The starting design is a 63-residue minibinder against a Treponema protein, subunit IIA of a PTS sugar transporter.

Target sequence: MKLRDFIIDNHAYALGIQADTYEDAIKAGVDLLIAAGTAEKRYYQSVLDIKQKHGPYYVIAPGIAMPHARPEDGAIDTGFALVTLTHPVAFGHPDNDPVDIILCISAKDKDDLNNNVIIDVMTLLENESIVDKIRAAKTEEDLCKIFDEVDAFGTES

Starting design: NESRRERLLRLPENILESFVLSGWVREESLERFRELVDENDDDGDASAEYIRLFREAIRRDIQ

Backbone model:
Amino acid sequence: MKLRDFIIDNHAYALGIQADTYEDAIKAGVDLLIAAGTAEKRYYQSVLDIKQKHGPYYVIAPGIAMPHARPEDGAIDTGFALVTLTHPVAFGHPDNDPVDIILCISAKDKDDLNNNVIIDVMTLLENESIVDKIRAAKTEEDLCKIFDEVDAFGTES
Amino acid sequence: NESRRERLLRLPENILESFVLSGWVREESLERFRELVDENDDDGDASAEYIRLFREAIRRDIQ
């Protein structure tokens, strides 16, 4: 799973952190992508601009947000960053708030979005048992065990 | 309890809608996905099935 390789190889995670606002939580995720070289500094404001225009578009499941924007908005390359919060934060979604998992993503183009981003995100998040383990993860070793379990479930190639 | 269809739709539909709102995916691809899920409501392998349905729905969005 490319999501796993990216997160582990780039240390693109921040587990059990405190964030006061949804802006702070999103910034933590975007900063991990910037450090990994897959997003420009302006990517953070681009996410907030989309939210201002369209509402909390990034909230995709109970407690889970997927902040993202387009290449013209500062996505350089395909990347993934995982942030979990000690206390869930309101993101303004009517049904899926509050949020404690932020899976921040960037994609270089539509081909990568379809073949490498969406599939990996769905594979990771489709199992509530896996999602519960992500909420409880404290170390990189915890993440590796979770990713091993996901790879055993859904990866047949 | 949620219906099997509702569970299968929940995550991939929300992801597609998120990408529609961010300008990555066309609204018609989301509507096509919904139609395909309705047409295939009786399958056994939920994970592989909705990935296949997703790929079919966005076929013309791919470069």
């Amino acid at each position: 799973m490319k999501l796993r390789d990216f997160i582990i190889d780039n240390h693109a995670y921040a587990l059990g952190i405190q964030a006061d606002t949804y802006e702070d939580a999103i910034k933590a995720g975007v900063d991990l992508l910037i450090a990994a070289g897959t997003a420009e500094k302006r990517y953070y404001q681009s996410v907030l601009d989309i939210k201002q225009k369209h509402g909390p578009y990034y909230v995709i499941a109970p407690g889970i947000a997927m902040p993202h924007a387009r290449p013209e908005d500062g996505a350089i390359d395909t990347g993934f960053a995982l942030v979990t919060l000690t206390h869930p934060v309101a993101f303004g979604h009517p049904d899926n708030d509050p949020v404690d998992i932020i899976l921040c993503i960037s994609a270089k183009d539509k081909d990568d979005l379809n073949n490498n981003v969406i599939i990996d995100v769905m594979t990771l998040l489709e199992n509530e048992s896996i999602v519960d383990k992500i909420r409880a993860a404290k170390t990189e070793e915890d993440l590796c065990k979770i990713f091993d379990e996901v790879d055993a479930f859904g990866t047949e190639s | 309890n949620e219906s099997r269809r509702e569970r299968l739709l929940r995550l991939p539909e929300n992801i597609l809608e998120s990408f529609v709102l961010s300008g990555w995916v066309r609204e018609e691809s989301l509507e096509r996905f919904r139609e395909l899920v309705d047409e295939n409501d009786d399958d056994g392998d939920a994970s592989a099935e909705y990935i296949r349905l997703f790929r079919e729905a966005i076929r013309r969005d791919i470069q």

The binder lays helices 1 and 3 against the target. On helix 1, Leu11, Ile15 and Phe19 cover a largely hydrophobic surface that includes target Ile60, Leu113, Ile118, Met122 and Leu125, while Ser18 and Ser22 hydrogen-bond to target Tyr57 and His68. In the following loop, binder Trp24 lies among target Arg70, Pro71 and Lys110. Helix 3 runs along the target from Asn114 to Glu126.

All structures and effects here come from computational prediction, and none has been measured.

## Mutant 1

What does Leu11Val+Phe19Pro+Phe54Ile+Ile62Lys do to the starting design?

Result: A large predicted loss, with no reliable placement on the target. Binder Phe19 had rested against target Met66, His68, Ile105, Leu113 and Ile118. Proline lacks both that reach and the backbone NH a helix needs, making it a likely culprit, though the other substitutions may contribute.

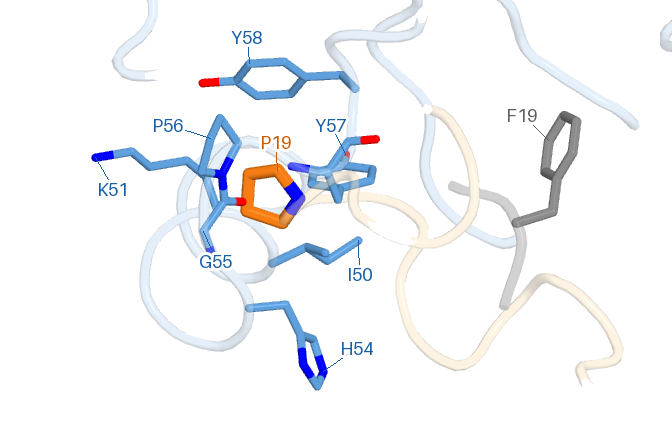
Phe19Pro overlaid on the earlier pose near target His54 and Tyr57, with the old side chain gray, the new orange and target residues blue. In every panel, a dashed line is a polar contact in that particular model; the discussion ignores those that don't recur across predictions.

## Mutant 2

How does the starting design fare with Ile15Asn+Phe19Leu+Phe54Trp+Ile62Leu?

Result: The set is predicted to be severely damaging, and its position is uncertain. Binder Ile15 had touched target Ile60 and Met122, greasy neighbors that offer asparagine's amide little. Tryptophan might also crowd target Ile118, where Phe54 sat. No substitution can be singled out.

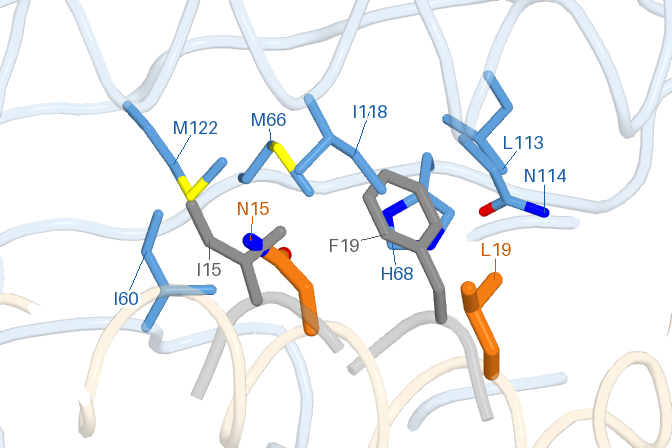
Phe19Leu and Ile15Asn near target Ile60, His68, Ile118 and Met122.

## Mutant 3

What happens when the starting design receives Phe19Leu+Arg55Gln?

Result: A predicted gain, making this the best design so far. Binder Leu19 keeps target His68, Leu113 and Ile118 but gives up Met66 and Ile105, and binder Ile15 now reaches target Ile118. Gln55 stays against target Ile119 without arginine's hydrogen bond to Asn115. The smaller leucine may let helix 1 settle better, but the credit belongs to the pair.

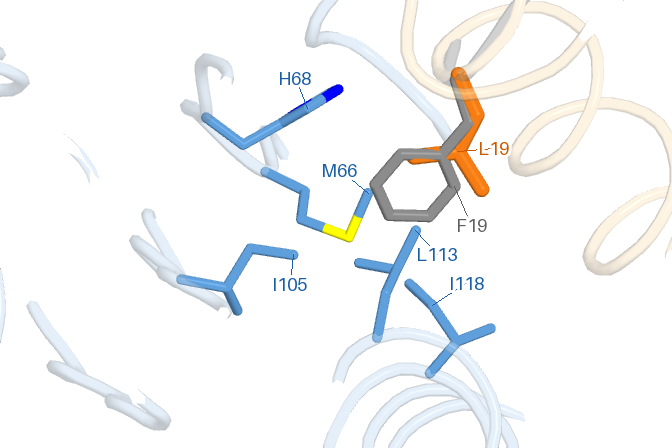
Phe19Leu beside target Met66, His68, Leu113 and Ile118.

## Mutant 4

Building on mutant 3, what does Pro12Trp+Leu19Ser+Gly23Glu+Ile62His do?

Result: It is predicted to be highly damaging. Binder Ser19 only grazes target Ile118, probably leaving the hydrophobic patch underfilled, and Glu23 loses glycine's backbone hydrogen bond to target Arg70. Trp12 leans on target Met122 and His62 bonds to target Asp111, evidently without compensating.

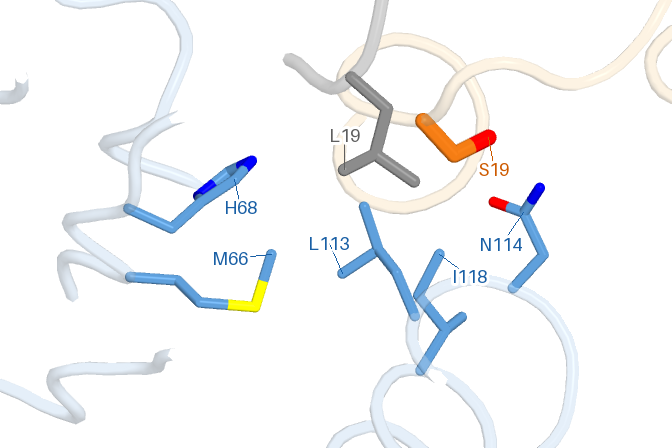
Leu19Ser near target His68, Leu113 and Ile118.

## Mutant 5

How does Ile15Leu+Ser18Asn, within helix 1, compare with mutant 3?

Result: The predicted loss is large. Binder Leu15 trades target Ile118 for Met66. Asn18 keeps serine's bond to the target Tyr57 backbone, adds one to Tyr58 and touches Ile60. Farther off, binder Asp61 loses its salt bridge to target Lys110. The richer local contacts do not explain the loss, though the binder may have shifted.

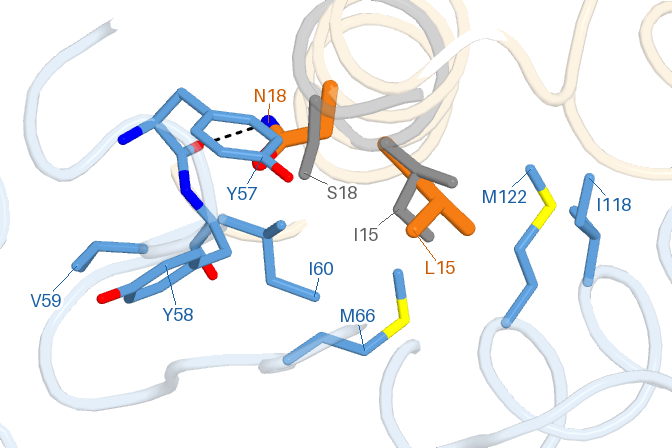
Ser18Asn and Ile15Leu beside target Tyr57, Tyr58, Ile60 and Met66.

## Mutant 6

What follows from Ile15Lys+Ser18Ala+Leu19Phe+Trp24Tyr in mutant 3?

Result: A steep predicted loss, without a dependable binding pose. Lysine brings charge to a hydrophobic site, alanine lacks the hydroxyl for bonding to target Tyr57, and tyrosine cannot reproduce tryptophan's ring and NH beside target Ala69. Any of these could matter. Phe19 merely restores the starting residue.

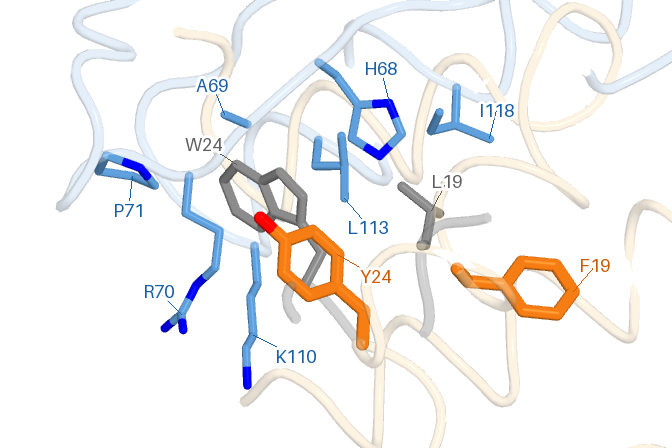
Trp24Tyr and Leu19Phe overlaid on the earlier pose near target His68, Arg70 and Leu113.

## Mutant 7

How does mutant 3 respond to Leu11Val+Leu19Trp+Ile51Val+Asp61Trp?

Result: The combination is predicted to be very damaging. Binder Trp19 extends to target Met66 and Val117, but binder Ile15 comes away from target Ile118 and Met122, suggesting that the big ring props the helix up. Val11 loses target Leu125 and Trp61 loses target Lys110, while Val51 adds target Ile119.

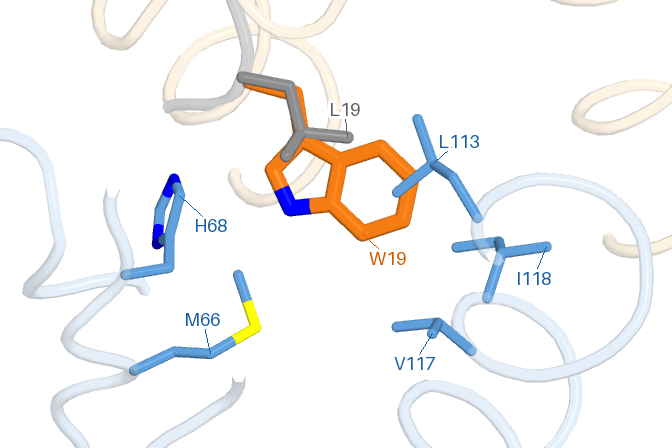
Leu19Trp among target Met66, His68, Val117 and Ile118.

## Mutant 8

What is the effect of Ser22Phe+Phe54Tyr on mutant 3?

Result: A large loss is predicted. Binder Phe22 spreads onto target Ile50, Ala69 and Arg70 but cannot make serine's hydrogen bond to His68. Binder Ser18 and Trp24 lose their bonds to the target backbone too, so the ring may wedge this region apart. Tyr54 retains target Ile118 and Met122 and adds Ile119.

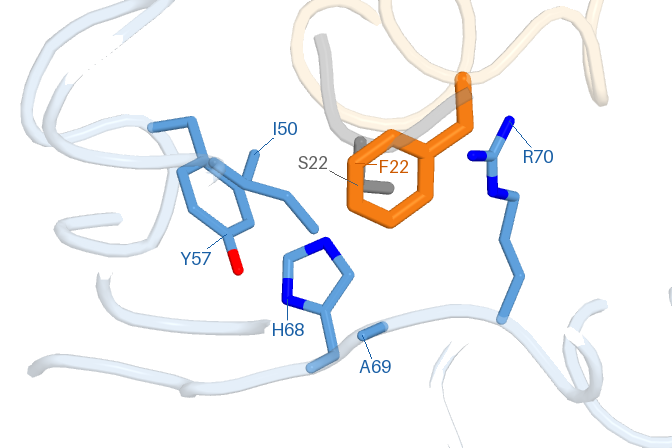
Ser22Phe among target Ile50, Tyr57, His68 and Arg70.

## Mutant 9

What does Val25Leu+Arg26His+Glu35Arg+Ala46Ser, in the loops and helix 2, do to mutant 3?

Result: It is predicted to be advantageous and becomes the best design so far. None of these positions touches the target consistently, before or after, and binder Ile15 even loses target Met122. Contacts do not account for the gain, which may arise within the binder's own fold.

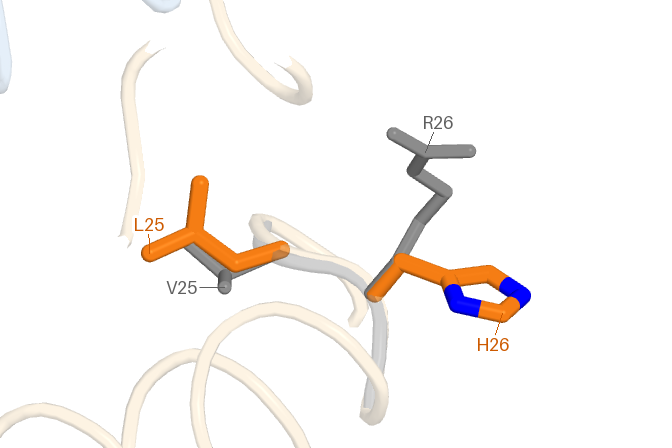
Arg26His and Val25Leu, with no target residue close enough to draw.

## Mutant 10

Starting from mutant 9, how does Asn14Ala+Leu21Phe+Gly23Asp+Gln55Val perform?

Result: It brings a heavy predicted loss. Binder Ala14 cannot bond to the target Ile60 backbone as asparagine did, Phe21 loses target His54, and binder Asp61 parts from target Lys110. Asp23 only brushes the target, and Val55 stays on target Ile119. The missing polar links are a plausible cause.

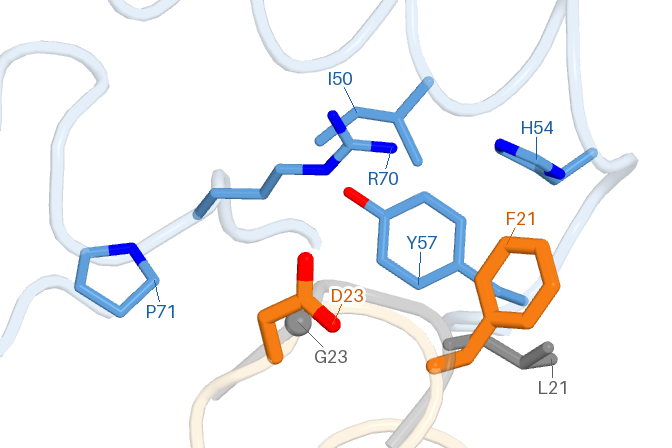
Leu21Phe and Gly23Asp near target His54, Tyr57 and Arg70.

## Mutant 11

What does Asn14Thr+Ile15Asn+Leu19Val+Leu21Lys, all in helix 1, do to mutant 9?

Result: It is predicted to be severely damaging, and no trustworthy pose emerges. Binder Ile15 and Leu19 had both covered target Ile118. Making one polar and shortening the other probably undermines that packing, and threonine and valine are also weaker helix formers than leucine.

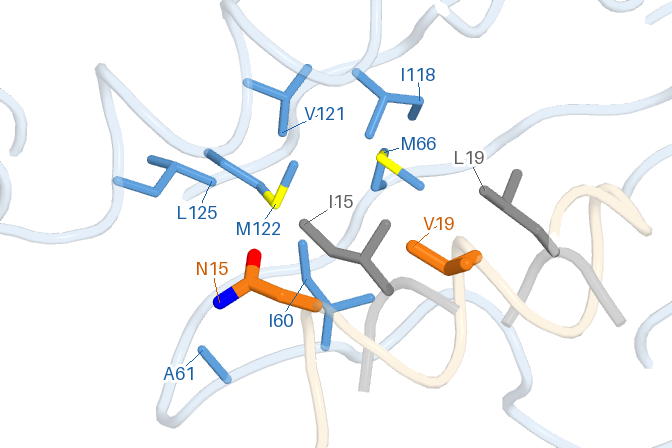
Ile15Asn and Leu19Val overlaid on the earlier pose near target Ile60, Ile118 and Met122.

## Mutant 12

How does Leu11Arg+Ser18Asn compare with mutant 9?

Result: The predicted loss is large, and the binder's placement is unreliable. Binder Leu11 had lain against target Ile60, Leu125 and Glu126, a partly hydrophobic site where arginine's charge may be hard to bury. Asn18 also appeared in mutant 5, so it is suspect too.

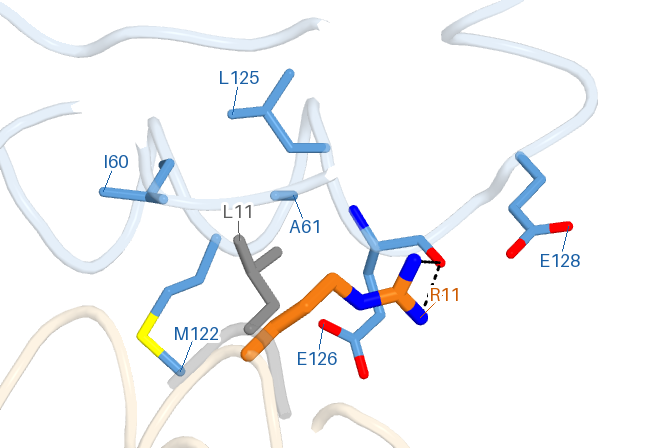
Leu11Arg near target Ile60, Leu125 and Glu126.

## Mutant 13

What comes of adding Asn1Ser+Pro12Ala+Ser47Ala+Phe54Met to mutant 9?

Result: A predicted gain, and the new best design so far. Binder Ala47 nestles against target Met122 and Glu126, bonding to the latter through its backbone. Ala12 keeps target Met122, Met54 keeps target Ile118 and Met122, and Ser1 stays clear. Binder Arg4 gains a salt bridge to target Glu126 and a hydrogen bond to Asn127, while Arg7 bonds to the target Leu125 backbone. Replacing proline may regularize helix 1 and bring these arginines in, though no substitution is isolated.

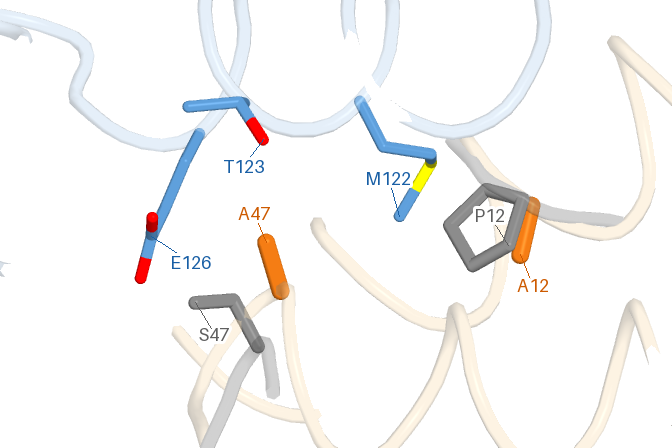
Ser47Ala and Pro12Ala beside target Met122, Thr123 and Glu126.

## Mutant 14

How does mutant 13 fare with Arg7Glu+Arg10Ile+Leu11Ser+Leu25Val?

Result: The change is predicted to be strongly damaging. Binder Arg7 had formed a salt bridge with target Glu128, whereas Glu7 sets like charges together. Ser11 only skims target Met122 and Leu125, and binder Arg4 loses target Glu126 and Asn127. Ile10 and Val25 make no lasting contact. Repulsion and lost packing probably combine.

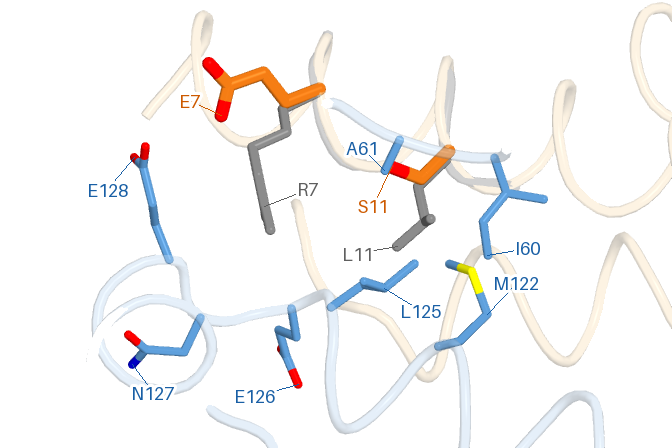
Arg7Glu and Leu11Ser near target Met122, Leu125 and Glu128.

## Mutant 15

What does Leu21Ala+Glu49Pro do to mutant 13?

Result: It is predicted to be tolerated, with about the same standing, and is not carried forward. Binder Ala21 still touches target His54 and Tyr57 and keeps the backbone hydrogen bond to His54, suggesting that leucine's bulk adds little. Position 49, early in helix 3, stays off the target.

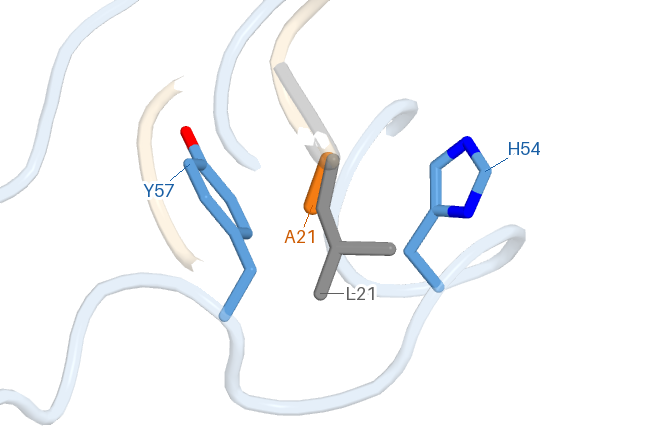
Leu21Ala beside target His54 and Tyr57.

## Mutant 16

How does Ser18Trp+Ala47Lys affect mutant 13?

Result: A predicted loss. Binder Trp18 spreads from target Tyr57 to Val117 and bonds to the Met66 backbone in place of Tyr57's. Lys47 leaves target Met122 and loses the backbone bond to Glu126, reaching Thr123 and Gly154. Binder Ile15 loses target Ile60, and Arg4 and Arg7 each shed a hydrogen bond, so the added bulk may displace helix 1.

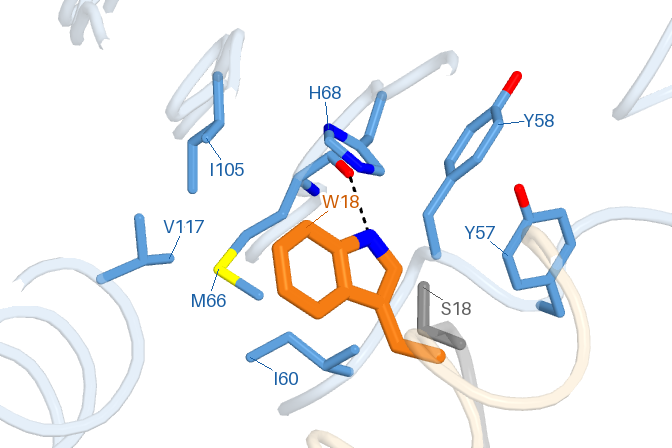
Ser18Trp among target Tyr57, Ile60, Met66 and His68.

## Mutant 17

What is the effect of Leu21Asn+Leu25Tyr+Ala47Phe+Asp61Asn on mutant 13?

Result: It is predicted to be damaging. Binder Asn21 preserves leucine's contacts, and Tyr25 adds packing against target Lys110 and Leu113. However, Phe47 loses the backbone bond to target Glu126, binder Met54 leaves target Met122, and neutral Asn61 forfeits the salt bridge to target Lys110. Helix 3 may sit less snugly.

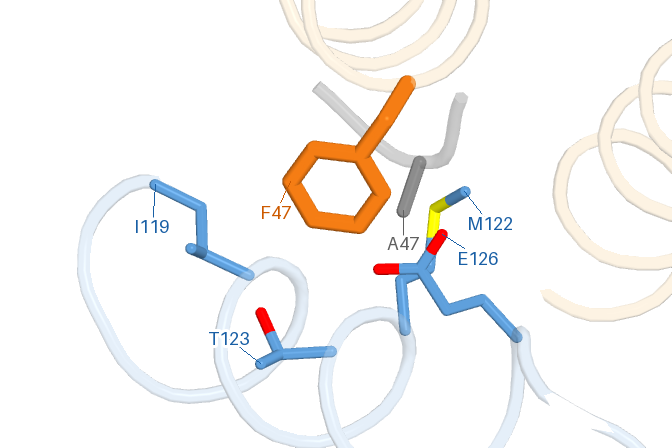
Ala47Phe near target Met122, Thr123 and Glu126.

## The final design

Mutant 13, which also carries the substitutions of mutants 3 and 9, is the best overall. It shows a large predicted gain over the start and a confidently modelled interface.

Final design: SESRRERLLRLAENILESLVLSGWLHEESLERFRRLVDENDDDGDSAAEYIRLMQEAIRRDIQ

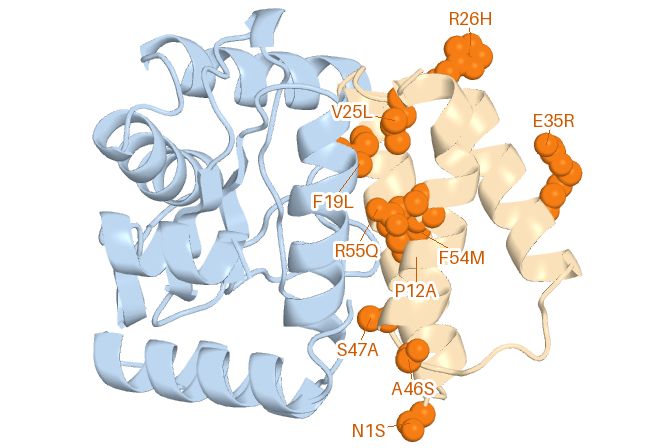
The final complex, with the target pale blue, the binder pale orange and side chains that differ from the start as orange spheres.

## What this target wants

The predictions favor medium-sized hydrophobic side chains along binder helix 1: Leu11 on target Met122 and Leu125, Ile15 on target Ile60, and Leu19 on target Leu113 and Ile118. Beyond them, they favor small hydrogen-bonding serines at 18 and 22, glycine at 23 and tryptophan at 24, with Asn14 bonding to the target Ile60 backbone. Position 21 can be as small as alanine.

On helix 3, the favored design has a small Ala47, hydrophobic Ile51 and Met54 over target Met122, and polar Gln55 at target Asn114. Complementary charges flank the interface: binder Arg4 and Arg7 meet target Glu126 and Glu128, and binder Asp61 meets target Lys110.

The predictions argue against polar or charged residues at binder positions 11 and 15, serine or proline at 19, bulk at 18, 22 or 47, an acid at 7, and removing the charge at 61. Every mutant combines substitutions, so these preferences are inferences. Extra contacts from a larger side chain repeatedly accompany a predicted loss when neighboring interactions give way.